# Mutating a minibinder against thiamine diphosphokinase

The target is thiamine diphosphokinase from Eubacteriales: MLGKVLLITGGKVNMDFAEEYTASQEYDTVVCADSGLNTAYRLGMPVHYFMGDFDSVSPEILEAYREGKVEGSEHCEWVRYPKEKDYVDTQLVLEWILEKGADEITFLGATGGRLDHFLANINILMLALKQKVPAYIVDSRNRIRLTDSTLSIERQDMYGKYLSLLPLTSTVTGVTLRGLKYLIEDYTLEVGIARAISNEMDETSDKAEILLRTGVLIVVESKD

The starting minibinder is: SERLVRRYYFRLWIARVALRKAGRDPDEFQKKKASLFLVNGRWYLYFDGRYYRVEKGRLYLVD

Structure prediction before any mutation:
Amino acid sequence: MLGKVLLITGGKVNMDFAEEYTASQEYDTVVCADSGLNTAYRLGMPVHYFMGDFDSVSPEILEAYREGKVEGSEHCEWVRYPKEKDYVDTQLVLEWILEKGADEITFLGATGGRLDHFLANINILMLALKQKVPAYIVDSRNRIRLTDSTLSIERQDMYGKYLSLLPLTSTVTGVTLRGLKYLIEDYTLEVGIARAISNEMDETSDKAEILLRTGVLIVVESKD
Amino acid sequence: SERLVRRYYFRLWIARVALRKAGRDPDEFQKKKASLFLVNGRWYLYFDGRYYRVEKGRLYLVD
């Protein structure tokens, strides 16, 4: 039972953003994959689980966490791979977290590199959705989640100015928007159409609501 | 419990970030007795003779 999980993966991370964002959150468990441990070290952040190739992290950083030089990391566990690979697969780490049990998962370092890795990271969020575990990919401009049911976001909790919806499934039916500038009612979103991009919360509303009947949406909150 | 220990140290890290943003040395916790504690679901810091409410990486002086 890991509680609220922060997962730091190996993509490039804006350090000022990462510090500010994670310090505003209340995580219970920090998991690092591969070079994500370097990111945690630069933040001075405690780490509880590490899954990765030791070659992706400097010996000094590995030793700092093993020796408890970062306060609160004295019990850092080194989780072994189930398969032989040169690098940690983000899906393997996510599956491990879900097997342990989590209340919520936030990914850092999932967007700062190759786009095929980024697209795969969005796709594997389905693993968390299927187990009804809230999961977010976050970077300095974006917060991304999946939903298959009604989603409500309070104004004070909006990540950024813009809200965009993309279908993950071939169709998403019954899409209805409330509290936003551009409204849709009982609409079918289909893959291949960019209809519901860059919406904004209506100036008089205190929350945005997204309703759907069938399918899965990619929900992106973004800012410049 | 192990979960409670993890929660404590992550929040201690939050308090260090907040001190740095306020222009203080975050390592002052080790030099000047500091304690984190939970009251009615809110985290408080006792540090350098004063009480602070800890919210979203910031310290707010309690009276």

All structures and effects on binding here come from computational prediction, and none has been measured.

## F10->R/K56->R

What happens with arginine at two contact positions? The binder's F10, in its first helix, rests against target Y27, V30 and M45, while its loop residue K56 lies against target S24.

The mutant is predicted to bind worse. R10 keeps Y27 and hydrogen-bonds to the backbone of T22 and Q25, but leaves V30 and M45, and R56 only grazes the target. Lost hydrophobic packing is a plausible cause, though the two mutations cannot be separated.

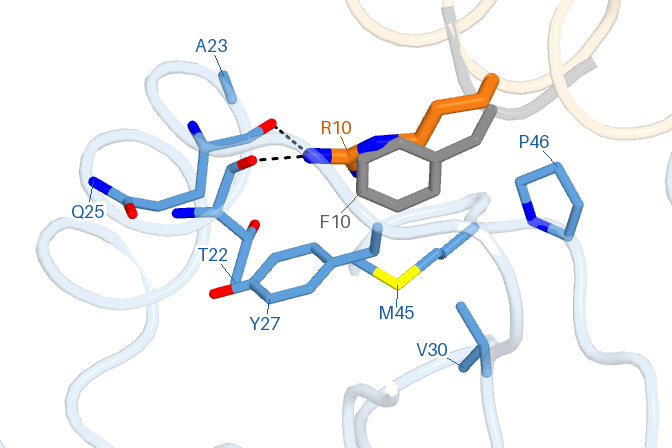
F10->R near target Y27, V30 and M45, with the old side chain gray, the new one orange and target residues blue. Throughout, dashed lines are the polar contacts of just the one model drawn; the description keeps to bonds found in a majority of the models.

## I14->V

Does one methylene group matter? The binder's I14, also in the first helix, sits against target A23.

Predicted binding is about the same. Valine still reaches A23, so the extra carbon seems dispensable. The working design keeps I14.

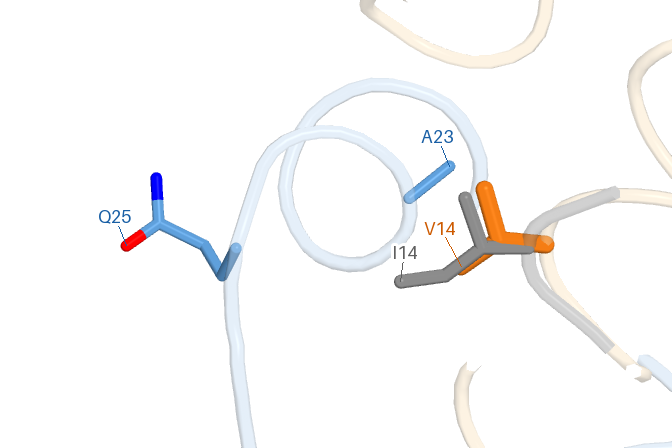
I14->V beside target A23 and Q25.

## K56->H

Can histidine stand in for the loop lysine that leans on target S24?

Expected affinity hardly moves, and K56 stays. H56 merely brushes target A23, S24 and E26, suggesting that the lysine's contact contributes little.

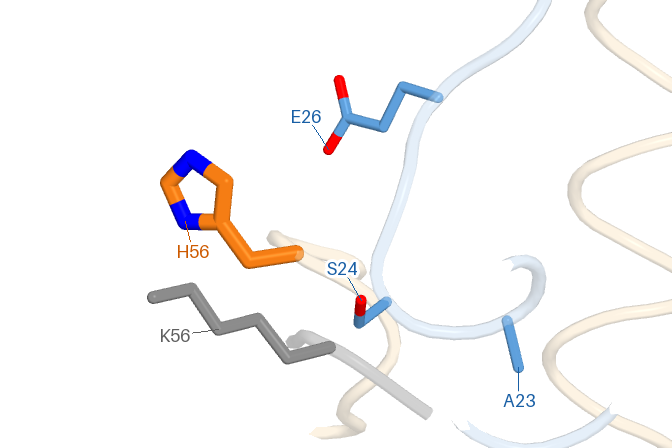
K56->H near target A23, S24 and E26.

## E2->Q/R20->M

What if the first helix gives up two charges? The binder's E2 has no stable partner, while its R20 forms a salt bridge with target E19.

This mutant is predicted to bind far worse, and cannot be placed reliably on the target. Methionine cannot form the E19 salt bridge, which may explain the drop, but R20->M is not tested alone.

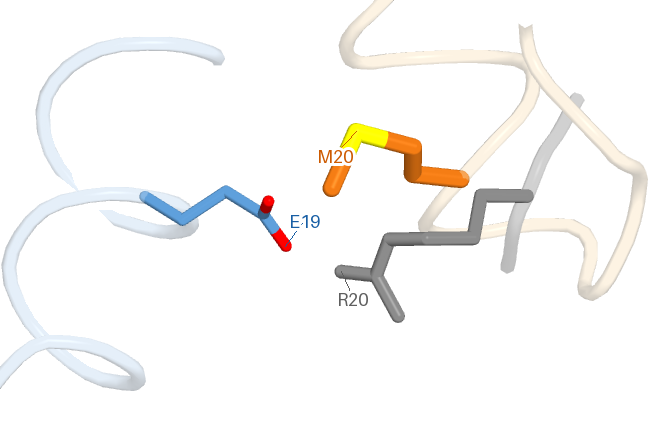
R20->M near target E19, with the mutant superimposed on the earlier design's pose.

## R7->Y/L12->N

How do tyrosine and asparagine fare beside acidic residues? In the first helix, R7 lies against target D28 and pairs with its charge, while L12 touches target E71.

The result is a poorer predicted binder. N12 hydrogen-bonds to E71, but Y7 scarcely reaches D28. The new bond may not make up for the lost salt bridge.

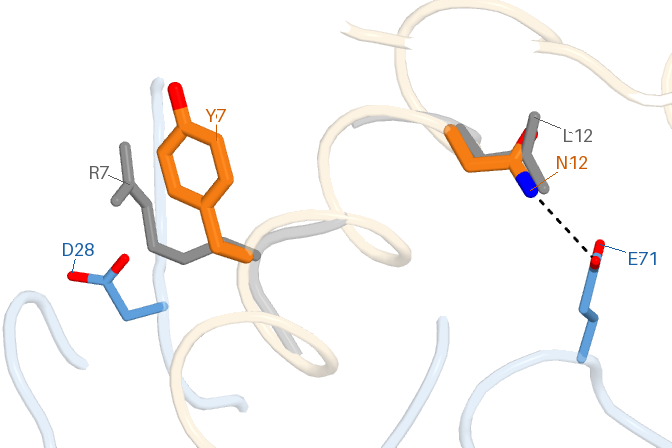
R7->Y/L12->N with target D28 and E71.

## E2->R

What does reversing a charge at the helix tip do? The binder's E2 makes no lasting target contact.

Predicted affinity is essentially unchanged, so E2 remains. R2 forms a salt bridge with target E77, while binder V17 loses touch with target A23. An extra ion pair at the fringe apparently need not help.

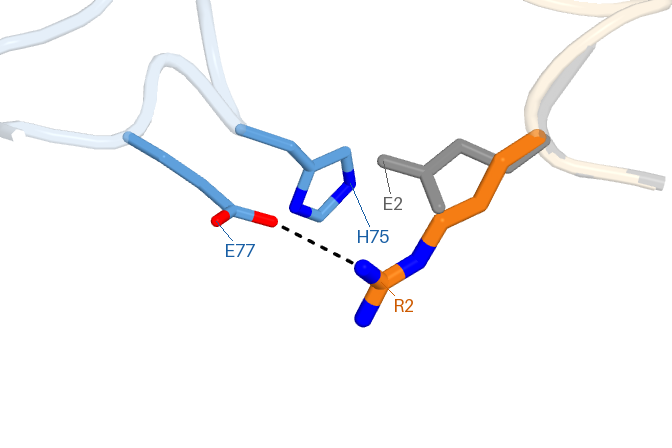
E2->R near target H75 and E77.

## K21->R

Are lysine and arginine interchangeable late in the first helix? The binder's K21 only skims target E19 and E20.

The mutant is predicted to bind more tightly and becomes the working design. R21 forms salt bridges with both glutamates, probably helped by its longer reach and broad guanidinium group. Binder R58 also pairs with E20, although V17 slips off A23.

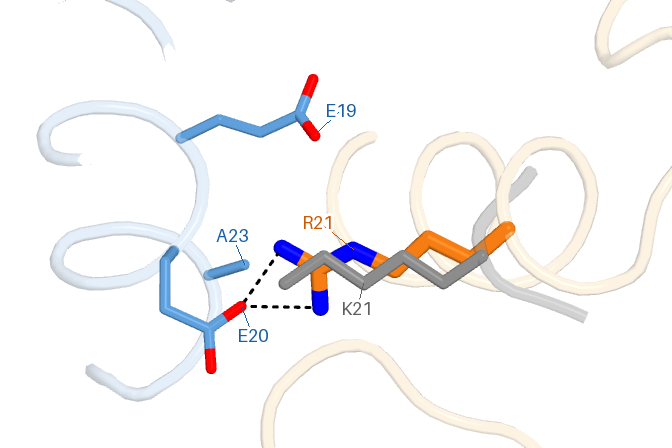
K21->R with target E19, E20 and A23.

## R20->P

Can proline replace the neighboring R20, which pairs with target E19?

The mutation is expected to reduce affinity sharply, and no trustworthy binding pose emerges. Proline removes the charge and may also distort the helix. Both mutants lacking R20 fare badly, which points to a role for its salt bridge.

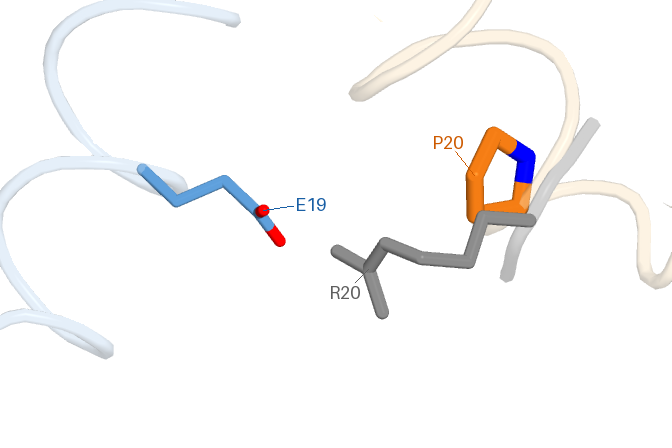
R20->P near target E19, with the mutant overlaid on the earlier design's pose.

## Y9->A/A34->G

What comes of shrinking two side chains? The binder's helical Y9 contacts target E71 and G72, while its loop residue A34 has no regular partner.

This is a better predicted binder, and both mutations join the working design. A9 nestles against target P46 and G72, and G34 still has no steady contact. Binder R3 and R6 gain packing with target G3 and T29, and binder W43 hydrogen-bonds to target E26, though some other contacts disappear. A smaller residue 9 may let the helix settle differently, but the gain belongs to the pair.

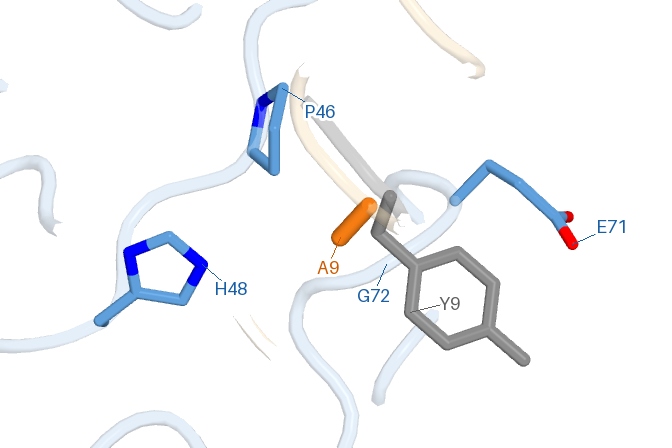
Y9->A among target P46, H48, E71 and G72.

## R7->S/R58->Y

Can hydroxyl groups take over from two arginines? The binder's R7 forms a salt bridge with target D28, and R58, on its fourth strand, forms one with target E20.

The mutant is predicted to bind more weakly. S7 still touches and hydrogen-bonds to D28, while Y58 has little contact with E20. As with R7->Y, lost charge pairing is a likely factor, though neither mutant isolates position 7.

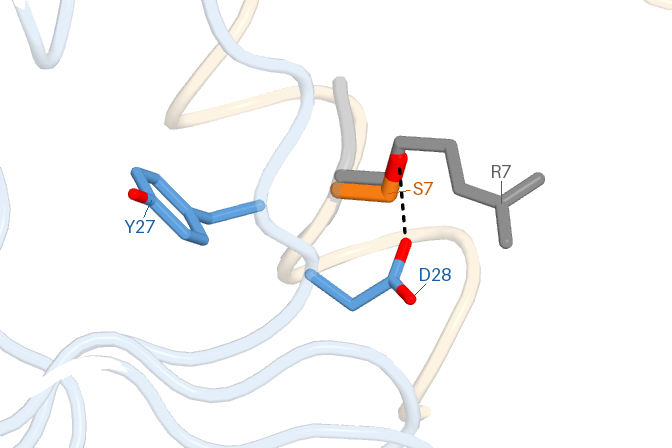
R7->S beside target Y27 and D28.

## R3->E/V17->I

What about a charge reversal alongside a larger hydrophobic residue? Early in the helix, R3 touches target G3 and pairs with D28 and D103. Farther along, V17 rests on target E19.

Together they are expected to reduce affinity. I17 adds contact with A23, but E3 puts a negative charge near D28, and binder R21 loses its bridge to E19. Repulsion in place of attraction is the likeliest explanation.

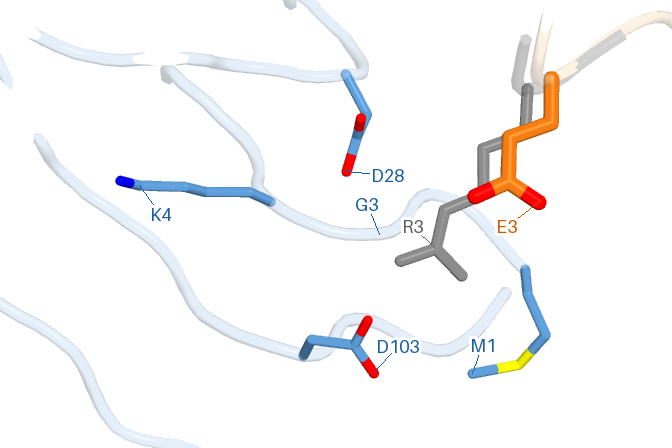
R3->E near target G3, D28 and D103.

## A9->S/W13->R

How do more polar residues behave mid-helix? The binder's A9 touches target P46 and G72. Its W13 covers target T22, A23, M45 and P46 and hydrogen-bonds to the L43 backbone.

The mutant is a far poorer predicted binder, with no dependable placement on the target. Losing the broad indole surface could account for this, although serine may contribute.

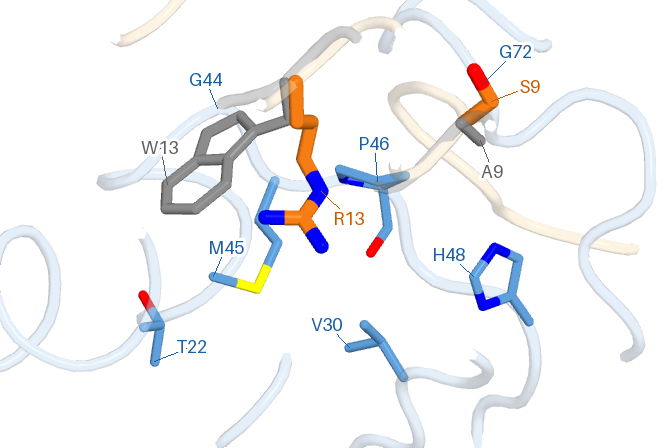
A9->S/W13->R near target M45, P46 and G72, with the mutant laid over the earlier design's pose.

## I14->V/R24->Y

What does valine at 14 do when combined with a loop mutation? The binder's I14 contacts target A23, while its R24 has no consistent partner.

The pair is expected to enhance affinity and is carried forward. V14 keeps A23, and Y24 makes no stable contact. Elsewhere, binder L12 and R16 engage target E71 and W13 reaches E19, while binder R11 and W43 lose their bonds to E26 and Q30 loses its bond to E71. Since I14->V was neutral in an earlier background, R24->Y may matter, but direct contacts do not explain how.

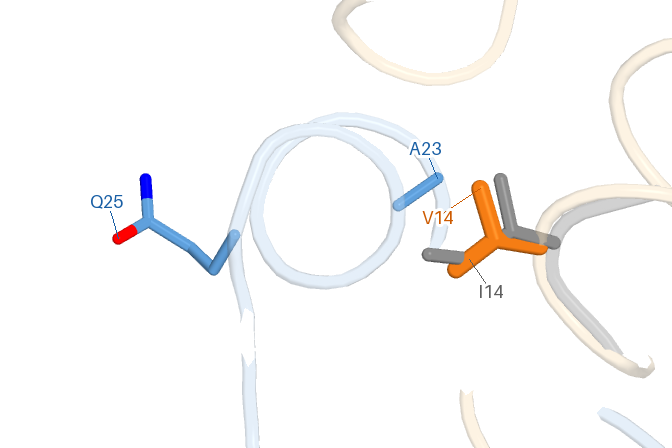
I14->V next to target A23 and Q25.

## W13->R

What does arginine at 13 do alone? The binder's tryptophan now spans target E19, T22, A23, M45 and P46, with its hydrogen bond to the L43 backbone intact.

This mutant is predicted to bind far worse. R13 keeps the L43 bond, still touches M45 and P46, and hydrogen-bonds to T22. Yet it loses packing against E19, T22 and A23, and binder F10 leaves target V30. The site seems to need the large, flat ring, beyond any hydrogen bond it donates.

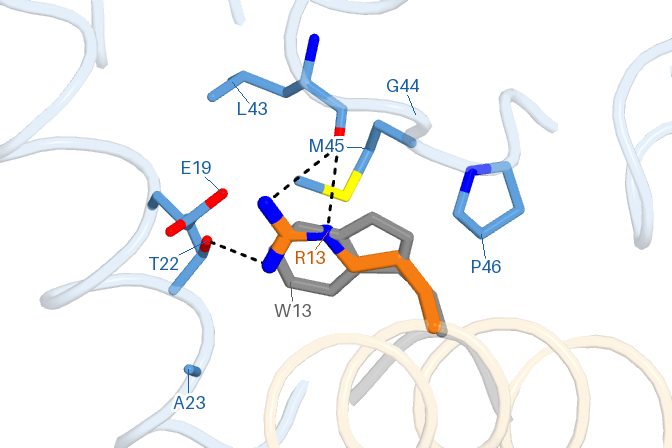
W13->R among target T22, A23, L43, M45 and P46.

## R11->Y

Would an aromatic ring suit helix position 11? The binder's R11 currently hydrogen-bonds to the backbone of target Q25.

Predicted binding stays roughly level, and R11 is retained. Y11 lies against target E26 instead, and small gains and losses elsewhere may cancel.

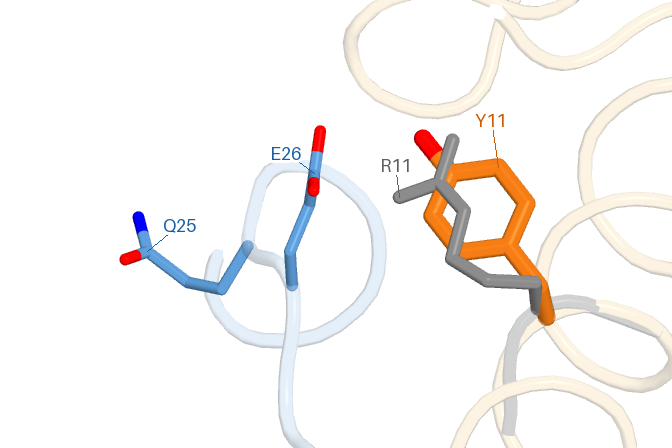
R11->Y beside target Q25 and E26.

## F10->G

What if position 10 has no side chain? The binder's F10 fits against target T22, Y27, V30 and M45.

The mutant is predicted to bind far more weakly, and its position on the target becomes uncertain. Glycine leaves this hydrophobic patch unfilled and may loosen the helix too. Together with the earlier F10->R mutant, this suggests a need for nonpolar bulk.

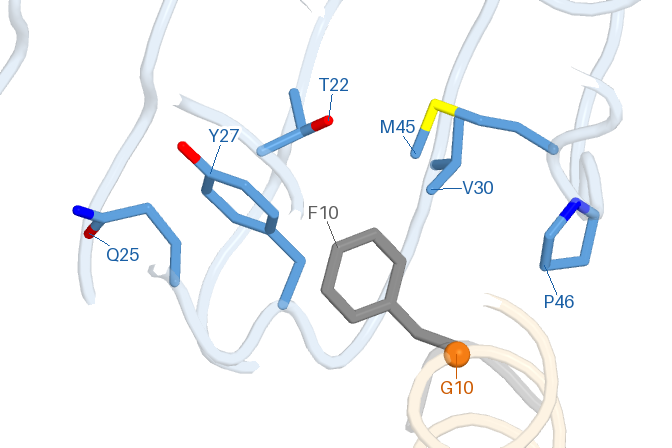
F10->G near target T22, Y27, V30 and M45.

## R6->F/L12->F

How do two phenylalanines fit in the first helix? The binder's R6 lies against target T29 and H48 and hydrogen-bonds to both, as well as to the M1 backbone. Its L12 touches target E71.

The mutant is predicted to bind worse and is set aside. F6 keeps only its packing against H48, and F12 still touches E71, though binder R16 loses its salt bridge there. The missing polar contacts probably matter, but either mutation could be responsible.

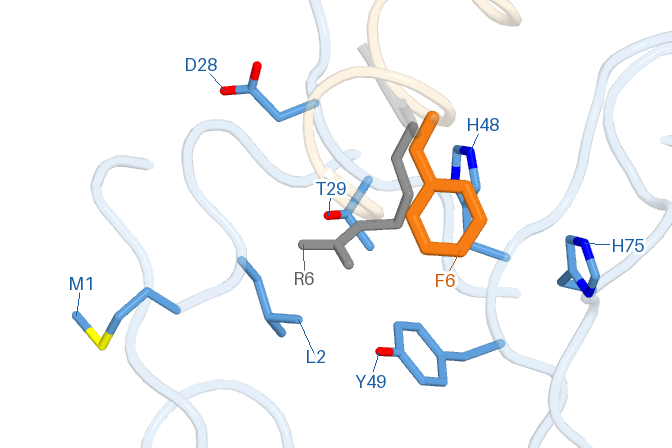
R6->F near target M1, T29 and H48.

## The final design

The best design carries Y9->A/I14->V/K21->R/R24->Y/A34->G. It is predicted to bind far better than the start, with a confidently modelled interface.

Its sequence is: SERLVRRYAFRLWVARVALRRAGYDPDEFQKKKGSLFLVNGRWYLYFDGRYYRVEKGRLYLVD

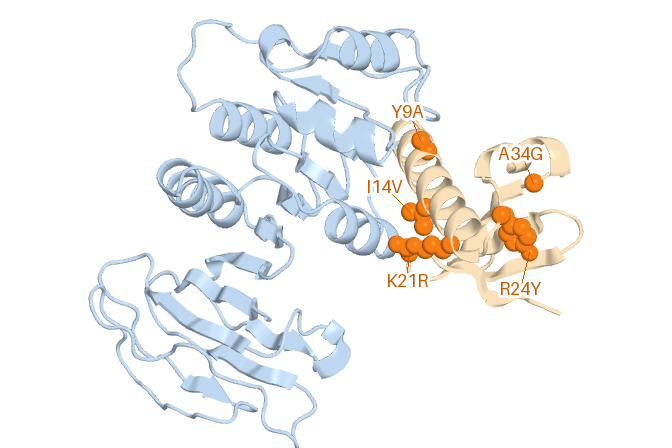
The final complex, with the target pale blue, the binder pale orange and side chains that differ from the start as orange spheres.

## What this target wants

The predictions favor a helix with an aromatic center and positive charges on either side. Binder F10 covers target Y27, V30 and M45, while W13 covers T22, A23, M45 and P46. Alanine at 9 and valine at 14 fit alongside them, though neither is shown to help alone.

Arginine is favored at binder positions 20 and 21, facing target E19 and E20. Evidence from paired mutations also supports R3 and R7 near target D103 and D28, and R6 as a hydrogen-bond donor near M1 and T29. Binder positions 2, 11 and 56 look more tolerant.

The predictions argue against glycine or arginine at the aromatic positions, proline at 20, a negative charge near target D28, and neutral replacements for the arginines that flank the center.